The target is the ribonuclease P protein component from the Terrabacteria group.

Target sequence: MNKQYRVKRNEDIEAILKKKDSYSNKYFVVYKKENHEANNFRYAISVGKKIGNAVIRNKVKRQLRSAIDSILLPTSKMDVFVVAKKSILDISYAEMVKQLIYMFNKLNIENKGAKL

Starting nanobody, numbered sequentially along the chain: QVQLVESGGGSVQAGGSLRLSCAASGNIDDDWQFGWFRQAPGKEREGVAALIVLADFSYYADSVKGRFTVSLDNAKNTVYLQMNSLKPEDTALYYCAAVYGGYGRNLLEPEDLDYWGQGTQVTVSA

Predicted structure:
Amino acid sequence: MNKQYRVKRNEDIEAILKKKDSYSNKYFVVYKKENHEANNFRYAISVGKKIGNAVIRNKVKRQLRSAIDSILLPTSKMDVFVVAKKSILDISYAEMVKQLIYMFNKLNIENKGAKL
Amino acid sequence: QVQLVESGGGSVQAGGSLRLSCAASGNIDDDWQFGWFRQAPGKEREGVAALIVLADFSYYADSVKGRFTVSLDNAKNTVYLQMNSLKPEDTALYYCAAVYGGYGRNLLEPEDLDYWGQGTQVTVSA
Repeated sequence: MNKQYRVKRNEDIEAILKKKDSYSNKYFVVYKKENHEANNFRYAISVGKKIGNAVIRNKVKRQLRSAIDSILLPTSKMDVFVVAKKSILDISYAEMVKQLIYMFNKLNIENKGAKL
Repeated sequence: QVQLVESGGGSVQAGGSLRLSCAASGNIDDDWQFGWFRQAPGKEREGVAALIVLADFSYYADSVKGRFTVSLDNAKNTVYLQMNSLKPEDTALYYCAAVYGGYGRNLLEPEDLDYWGQGTQVTVSA
């Protein structure tokens, strides 16, 4: 998948956090920052140590990447940081996608959710 | 509710290291977020380091990046600030601060934190 959508630098993640624009539910916290200098939608994911062992964390990371990739709009100039909560282990991938669409809608992040 | 108690301050020569501790009383879960702040004489309180526990992510004021590190010991309910390569301009009263939930807040801004310790003095001599 497309590394062009990945925020890799800690300073870029820090800039998202300092924008003070976020929403939280049972499964994750989503932070956003409009980035008028960006060419496309970008995102980063955090899955903390308390979620599980490395195998579990890597599985959740892969699922979240796939979910975000399925709903993002590439031309949106938005930086997004998604942080998993432990309850994410209790839902299916399909439910994860639905919940992520809900969160994007609450934050006014344009997405492909209307097609679903 | 949380009570915060800082310790580990003291005097050190420039280039030295100190580790500050912030003991948190009460029930600390992943939704707590922490900040370290400092106030030098005649200056406003400024953010130094921030820790988002849920994300295992920290960020820092430009003046301390690469020299200071924040961490959490869950077993001890204690947040640490490791300060290396200390400079005389790091001399200040250092505060630990916290907020519950606060995901839409900047943890380097004093106004965004709800709970504060009483501070511990750090003095760095030339």

All structures and outcomes here come from computational prediction, and none has been confirmed by experiment.

The first variant is Phe57→Tyr in the nanobody's CDR2, where the phenyl ring rests against the target's Asn10, Ile13 and Leu17. The modelled interaction gets weaker. Tyrosine hydrogen-bonds to the Asn10 backbone and lies against Ile13, Glu14 and Leu17, but the bond may not repay the cost of bringing a hydroxyl into a partly hydrophobic site.

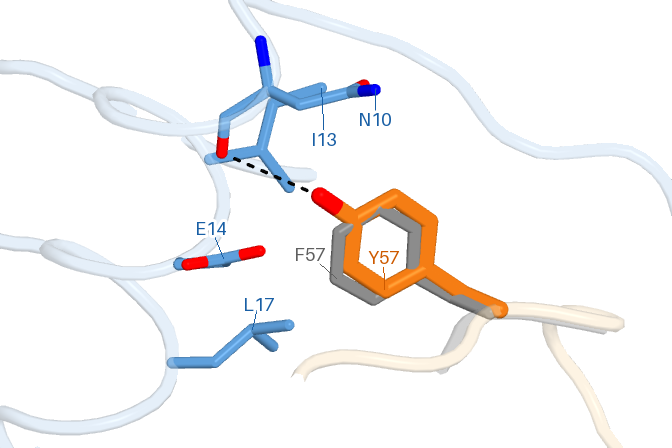
Phe57→Tyr beside Asn10, Ile13, Glu14 and Leu17, with the old side chain gray, the new one orange and the target's residues blue. The close-ups each come from a single predicted structure, whose polar contacts are dashed; the text counts only contacts that most of the models share.

Arg105→Asp reverses the charge of a CDR3 residue that only grazes the target's Leu17 and Lys20. Predicted affinity decreases. Aspartate still brushes Leu17 but makes no salt bridge with Lys20, and such faint contacts leave the loss unexplained.

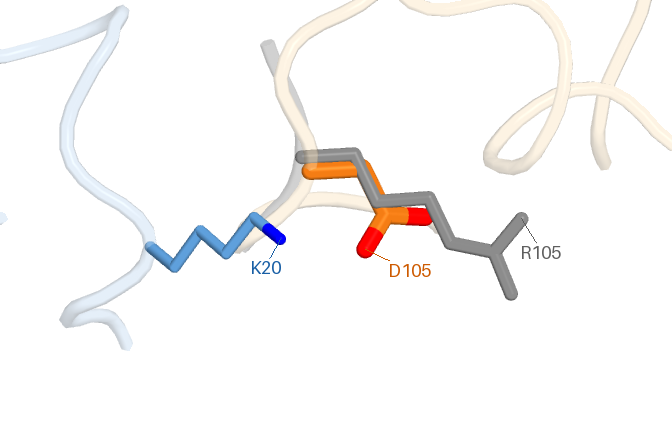
Arg105→Asp near the target's Lys20.

In CDR1, Asp30→Lys replaces a residue that packs against the target's Lys50 and forms a salt bridge with it. This variant is less likely to bind, by the model. The new lysine hardly reaches Lys50 or Lys86, probably because like charges keep it away.

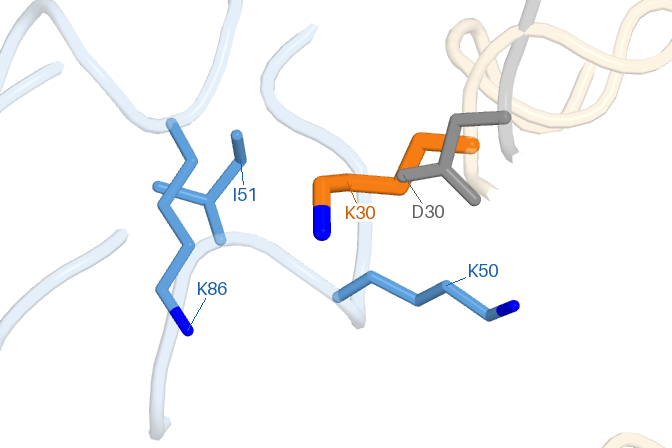
Asp30→Lys with the target's Lys50, Ile51 and Lys86.

Phe57→Leu puts a smaller, aliphatic side chain in place of the ring on the target's Asn10, Ile13 and Leu17. Predicted affinity falls. The model cannot place this variant with confidence, so its contacts are uncertain; leucine may cover too little of the helix surface.

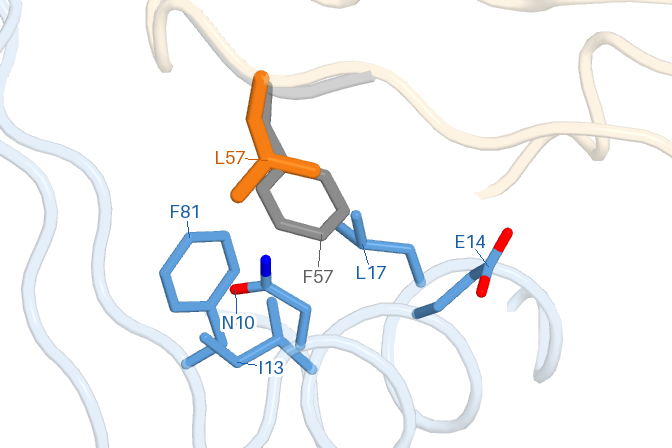
Phe57→Leu with the target's Asn10, Ile13, Glu14, Leu17 and Phe81.

Val53→Ile enlarges a CDR2 residue that has no lasting contact with the target. The modelled interaction gets stronger, and this variant becomes the incumbent, the best design so far and the basis for further swaps. Ile53 also stays clear of the target, but the nanobody's Ile28 gains a backbone hydrogen bond to the target's Lys50. The extra carbon may help by adjusting how the loops sit together.

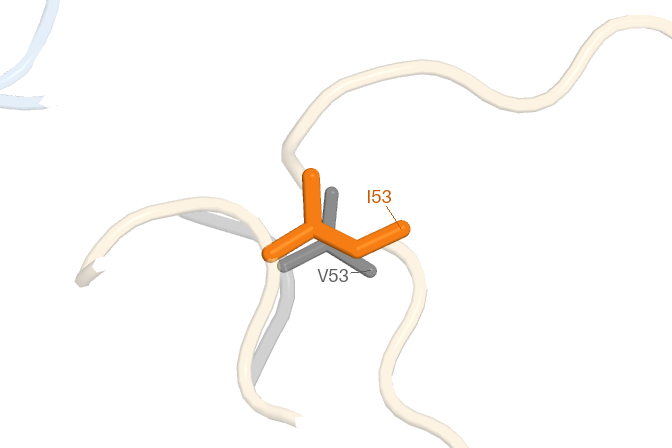
Val53→Ile, with no target residue close enough to draw.

Glu109→Asp shortens a CDR3 side chain that forms a salt bridge with the target's Lys20. By the model, binding becomes less likely. The bridge survives, so the contacts offer no clear cause, though the shorter acid may reach the lysine with poorer geometry.

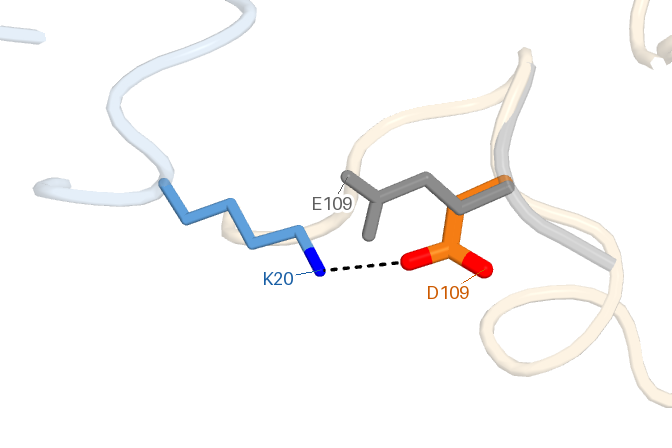
Glu109→Asp beside the target's Lys20.

Asp31→Glu lengthens a CDR1 acid that just skims the target's Lys85. Predicted affinity increases, and Glu31 joins Ile53 in the incumbent. Glutamate forms a salt bridge with Lys85, presumably because the added methylene brings the same charge within reach.

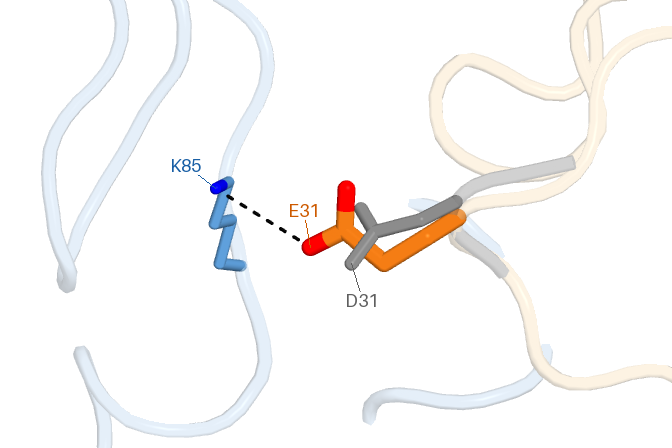
Asp31→Glu beside the target's Lys85.

Leu107→Pro alters a CDR3 position that makes no consistent contact with the target. The variant is more likely to bind, by the model, and takes over as the incumbent. Proline makes no steady contact either. Its ring restricts the backbone and might hold the loop in a suitable shape.

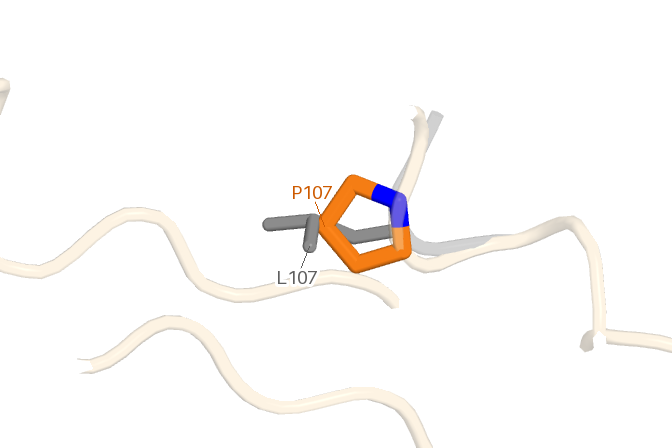
Leu107→Pro, with no target residue near enough to show.

Phe57→Tyr is now made in this incumbent, where phenylalanine touches the target's Asn10, Ile13, Glu14 and Leu17. The modelled interaction weakens. As before, tyrosine bonds to the Asn10 backbone, here packing against Ile13 and Leu17. The same result in both backgrounds suggests that the site prefers a ring without a polar tip.

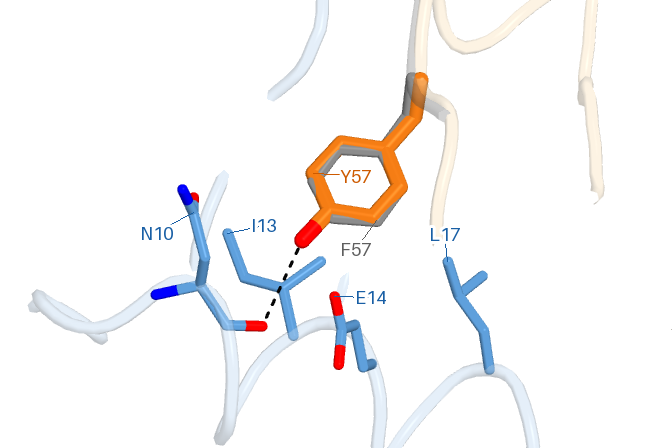
Phe57→Tyr in the updated nanobody, with the target's Asn10, Ile13, Glu14 and Leu17.

Tyr103→Pro removes a CDR3 ring that lies on the target's Val29 and Tyr31, at a position whose backbone hydrogen-bonds to Ser22. Predicted affinity is essentially unchanged, and the incumbent keeps its tyrosine. Proline gives up those contacts and leans on Ser24 instead. Either the new packing and a stiffer loop compensate, or the tyrosine contributes less than it appears to.

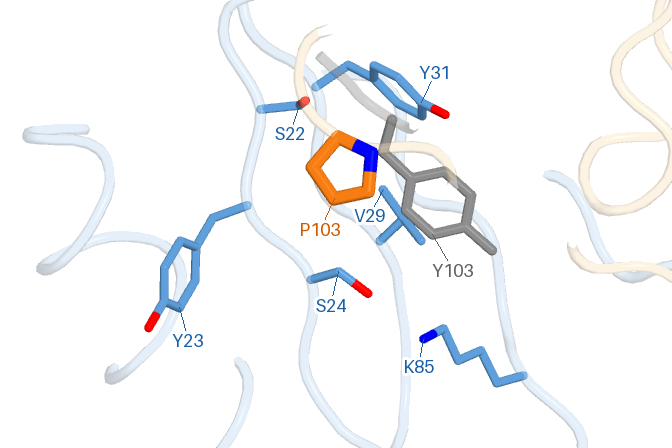
Tyr103→Pro with the target's Ser22, Ser24, Val29 and Tyr31.

Leu54→Arg adds a charge in CDR2, where leucine sits against the target's Val83 and Lys85. The model rates binding as less likely. Arginine keeps both contacts but brings its positive charge close to Lys85, which probably causes repulsion where a compact nonpolar residue fitted.

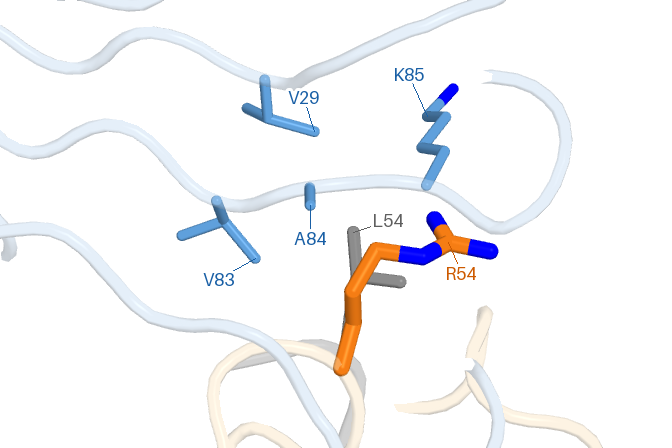
Leu54→Arg with the target's Val29, Val83, Ala84 and Lys85.

Tyr59→Ile replaces a CDR2 ring that spans Glu14, Leu17 and Lys18 on a target helix. The modelled interaction gets weaker. Isoleucine touches Glu14 and Leu17 but misses Lys18. Elsewhere in the nanobody, Asn106 settles against that lysine and Tyr103 loses its backbone bond to the target's Ser22. The smaller side chain seems unable to cover the same stretch of helix.

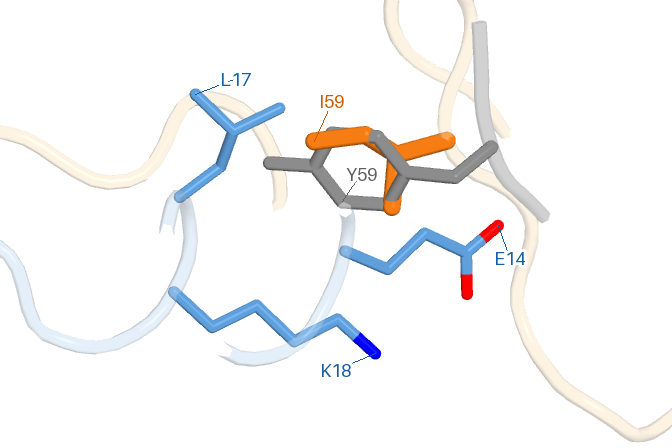
Tyr59→Ile with the target's Glu14, Leu17 and Lys18.

Asp30→Arg changes an acid that, in the incumbent, packs against the target's Lys50 without the earlier salt bridge. Predicted affinity drops. Arginine keeps the packing and adds a hydrogen bond to the Lys50 backbone. Since lysine also lost ground here, a positive charge facing Lys50 is the likely problem.

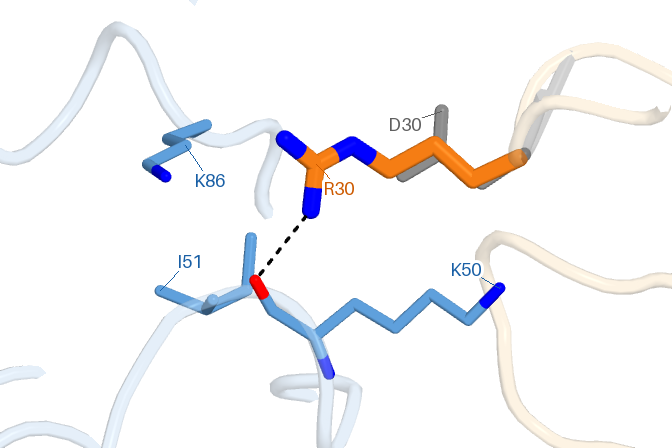
Asp30→Arg with the target's Lys50, Ile51 and Lys86.

Ala55→Gly removes a CDR2 methyl group that nestles against the target's Phe81 and Val83, while the residue's backbone bonds to Ser46. The modelled interaction becomes much weaker. The hydrogen bond remains, but the packing disappears, and the nanobody's Asp30 and Phe57 lose their contacts with the target's Lys50 and Asn10, respectively. The methyl probably fills a small hydrophobic hollow, and glycine may also loosen the loop.

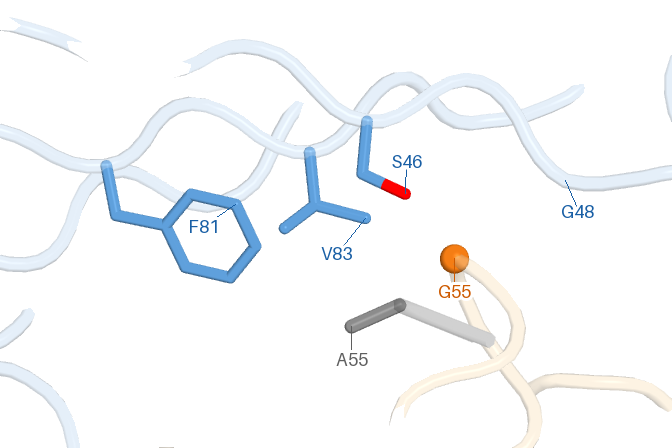
Ala55→Gly with the target's Ser46, Gly48, Phe81 and Val83.

Asn106→Met places a longer, nonpolar side chain at a CDR3 position now only lightly touching the target's Lys18 and Lys20. Binding is less likely, according to the model. Methionine packs against Leu17, Lys18 and Lys20, but the nanobody's Tyr59 loses its hold on Lys18. The newcomer may be displacing a more useful contact.

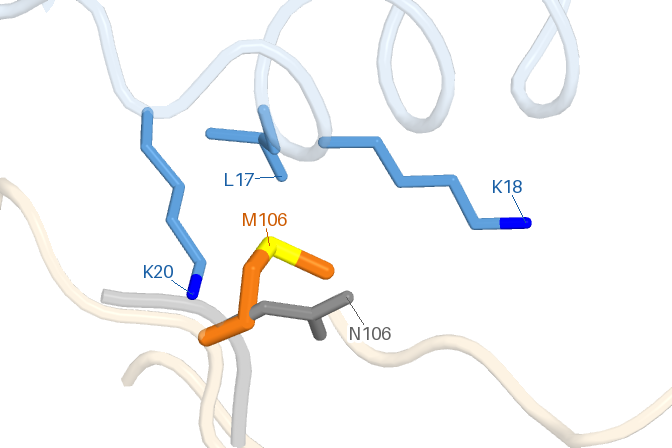
Asn106→Met with the target's Leu17, Lys18 and Lys20.

Leu54→Tyr introduces an aromatic ring where leucine meets the target's Val83 and Lys85. Predicted affinity decreases sharply. Tyrosine leaves those partners for Val29 and Tyr31, hydrogen-bonding to the latter. The nanobody's Tyr103, which uses that same patch in the incumbent, gains a hydrogen bond to the target's Lys85 and loses its backbone bond to Ser22. The ring appears too bulky for the leucine's place and probably crowds CDR3.

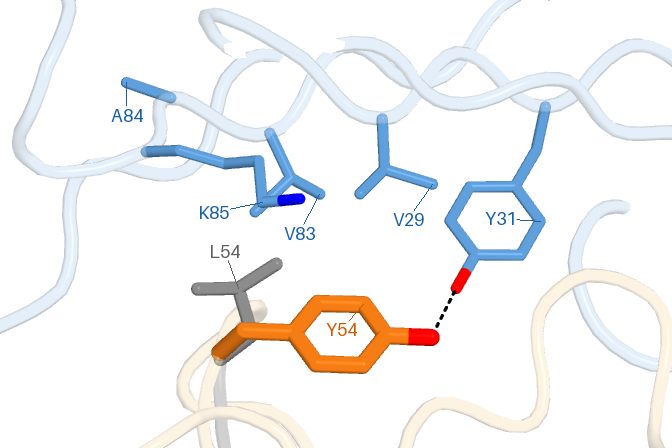
Leu54→Tyr with the target's Val29, Tyr31, Val83 and Lys85.

Asp29→Glu extends a CDR1 acid at the fringe of the target's Lys50. The modelled interaction stays about the same, and the incumbent stands. Glutamate remains just as peripheral, while the nanobody's Gly104 loses its backbone bond to the target's Ser22. Unlike at position 31, the extra length produces no salt bridge, which may be why it brings no gain.

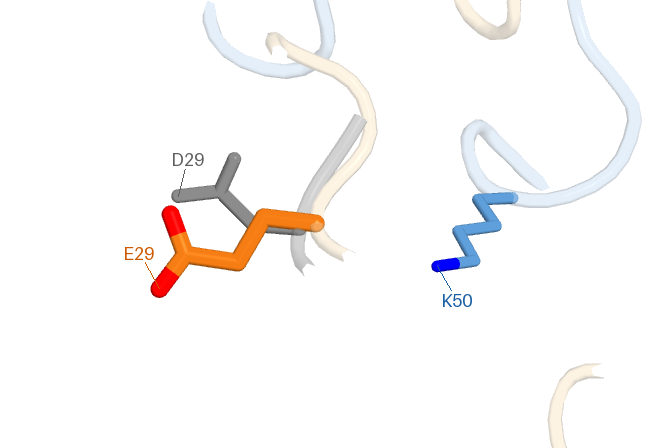
Asp29→Glu near the target's Lys50.

The best design overall carries Asp31→Glu/Val53→Ile/Leu107→Pro. By the model, it is far more likely to bind than the starting nanobody, and its interface is predicted with confidence.

Final sequence: QVQLVESGGGSVQAGGSLRLSCAASGNIDDEWQFGWFRQAPGKEREGVAALIILADFSYYADSVKGRFTVSLDNAKNTVYLQMNSLKPEDTALYYCAAVYGGYGRNPLEPEDLDYWGQGTQVTVSA

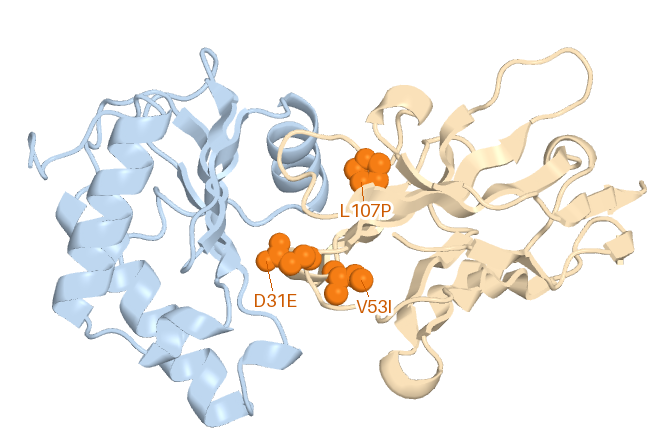
The final complex, with the target pale blue, the nanobody pale orange and the side chains that differ from the start as orange spheres.

For this target, the predictions favor a closely fitted, largely nonpolar CDR2. Alanine at 55 sits on the target's Phe81 and Val83, and leucine at 54 on Val83 and Lys85; removing the methyl of the first or making the second a tyrosine costs the most. Along the target helix from Asn10 to Lys18, the model prefers phenylalanine at 57 and tyrosine at 59 to smaller aliphatic residues, and disfavors a hydroxyl at 57.

Around this core, the predictions favor acids that can reach the target's lysines: Glu31 for Lys85, Asp30 beside Lys50, and Glu109 for Lys20, which the untested Asp112 also engages. Away from direct contact, isoleucine at 53 and proline at 107 help, perhaps by shaping the loops, while positions 29 and 103 tolerate the swaps tried. The predictions argue against positive charge at 30 or 54, aspartate in place of Arg105, and larger side chains at 54 or 106 whose new contacts come at a neighbor's expense.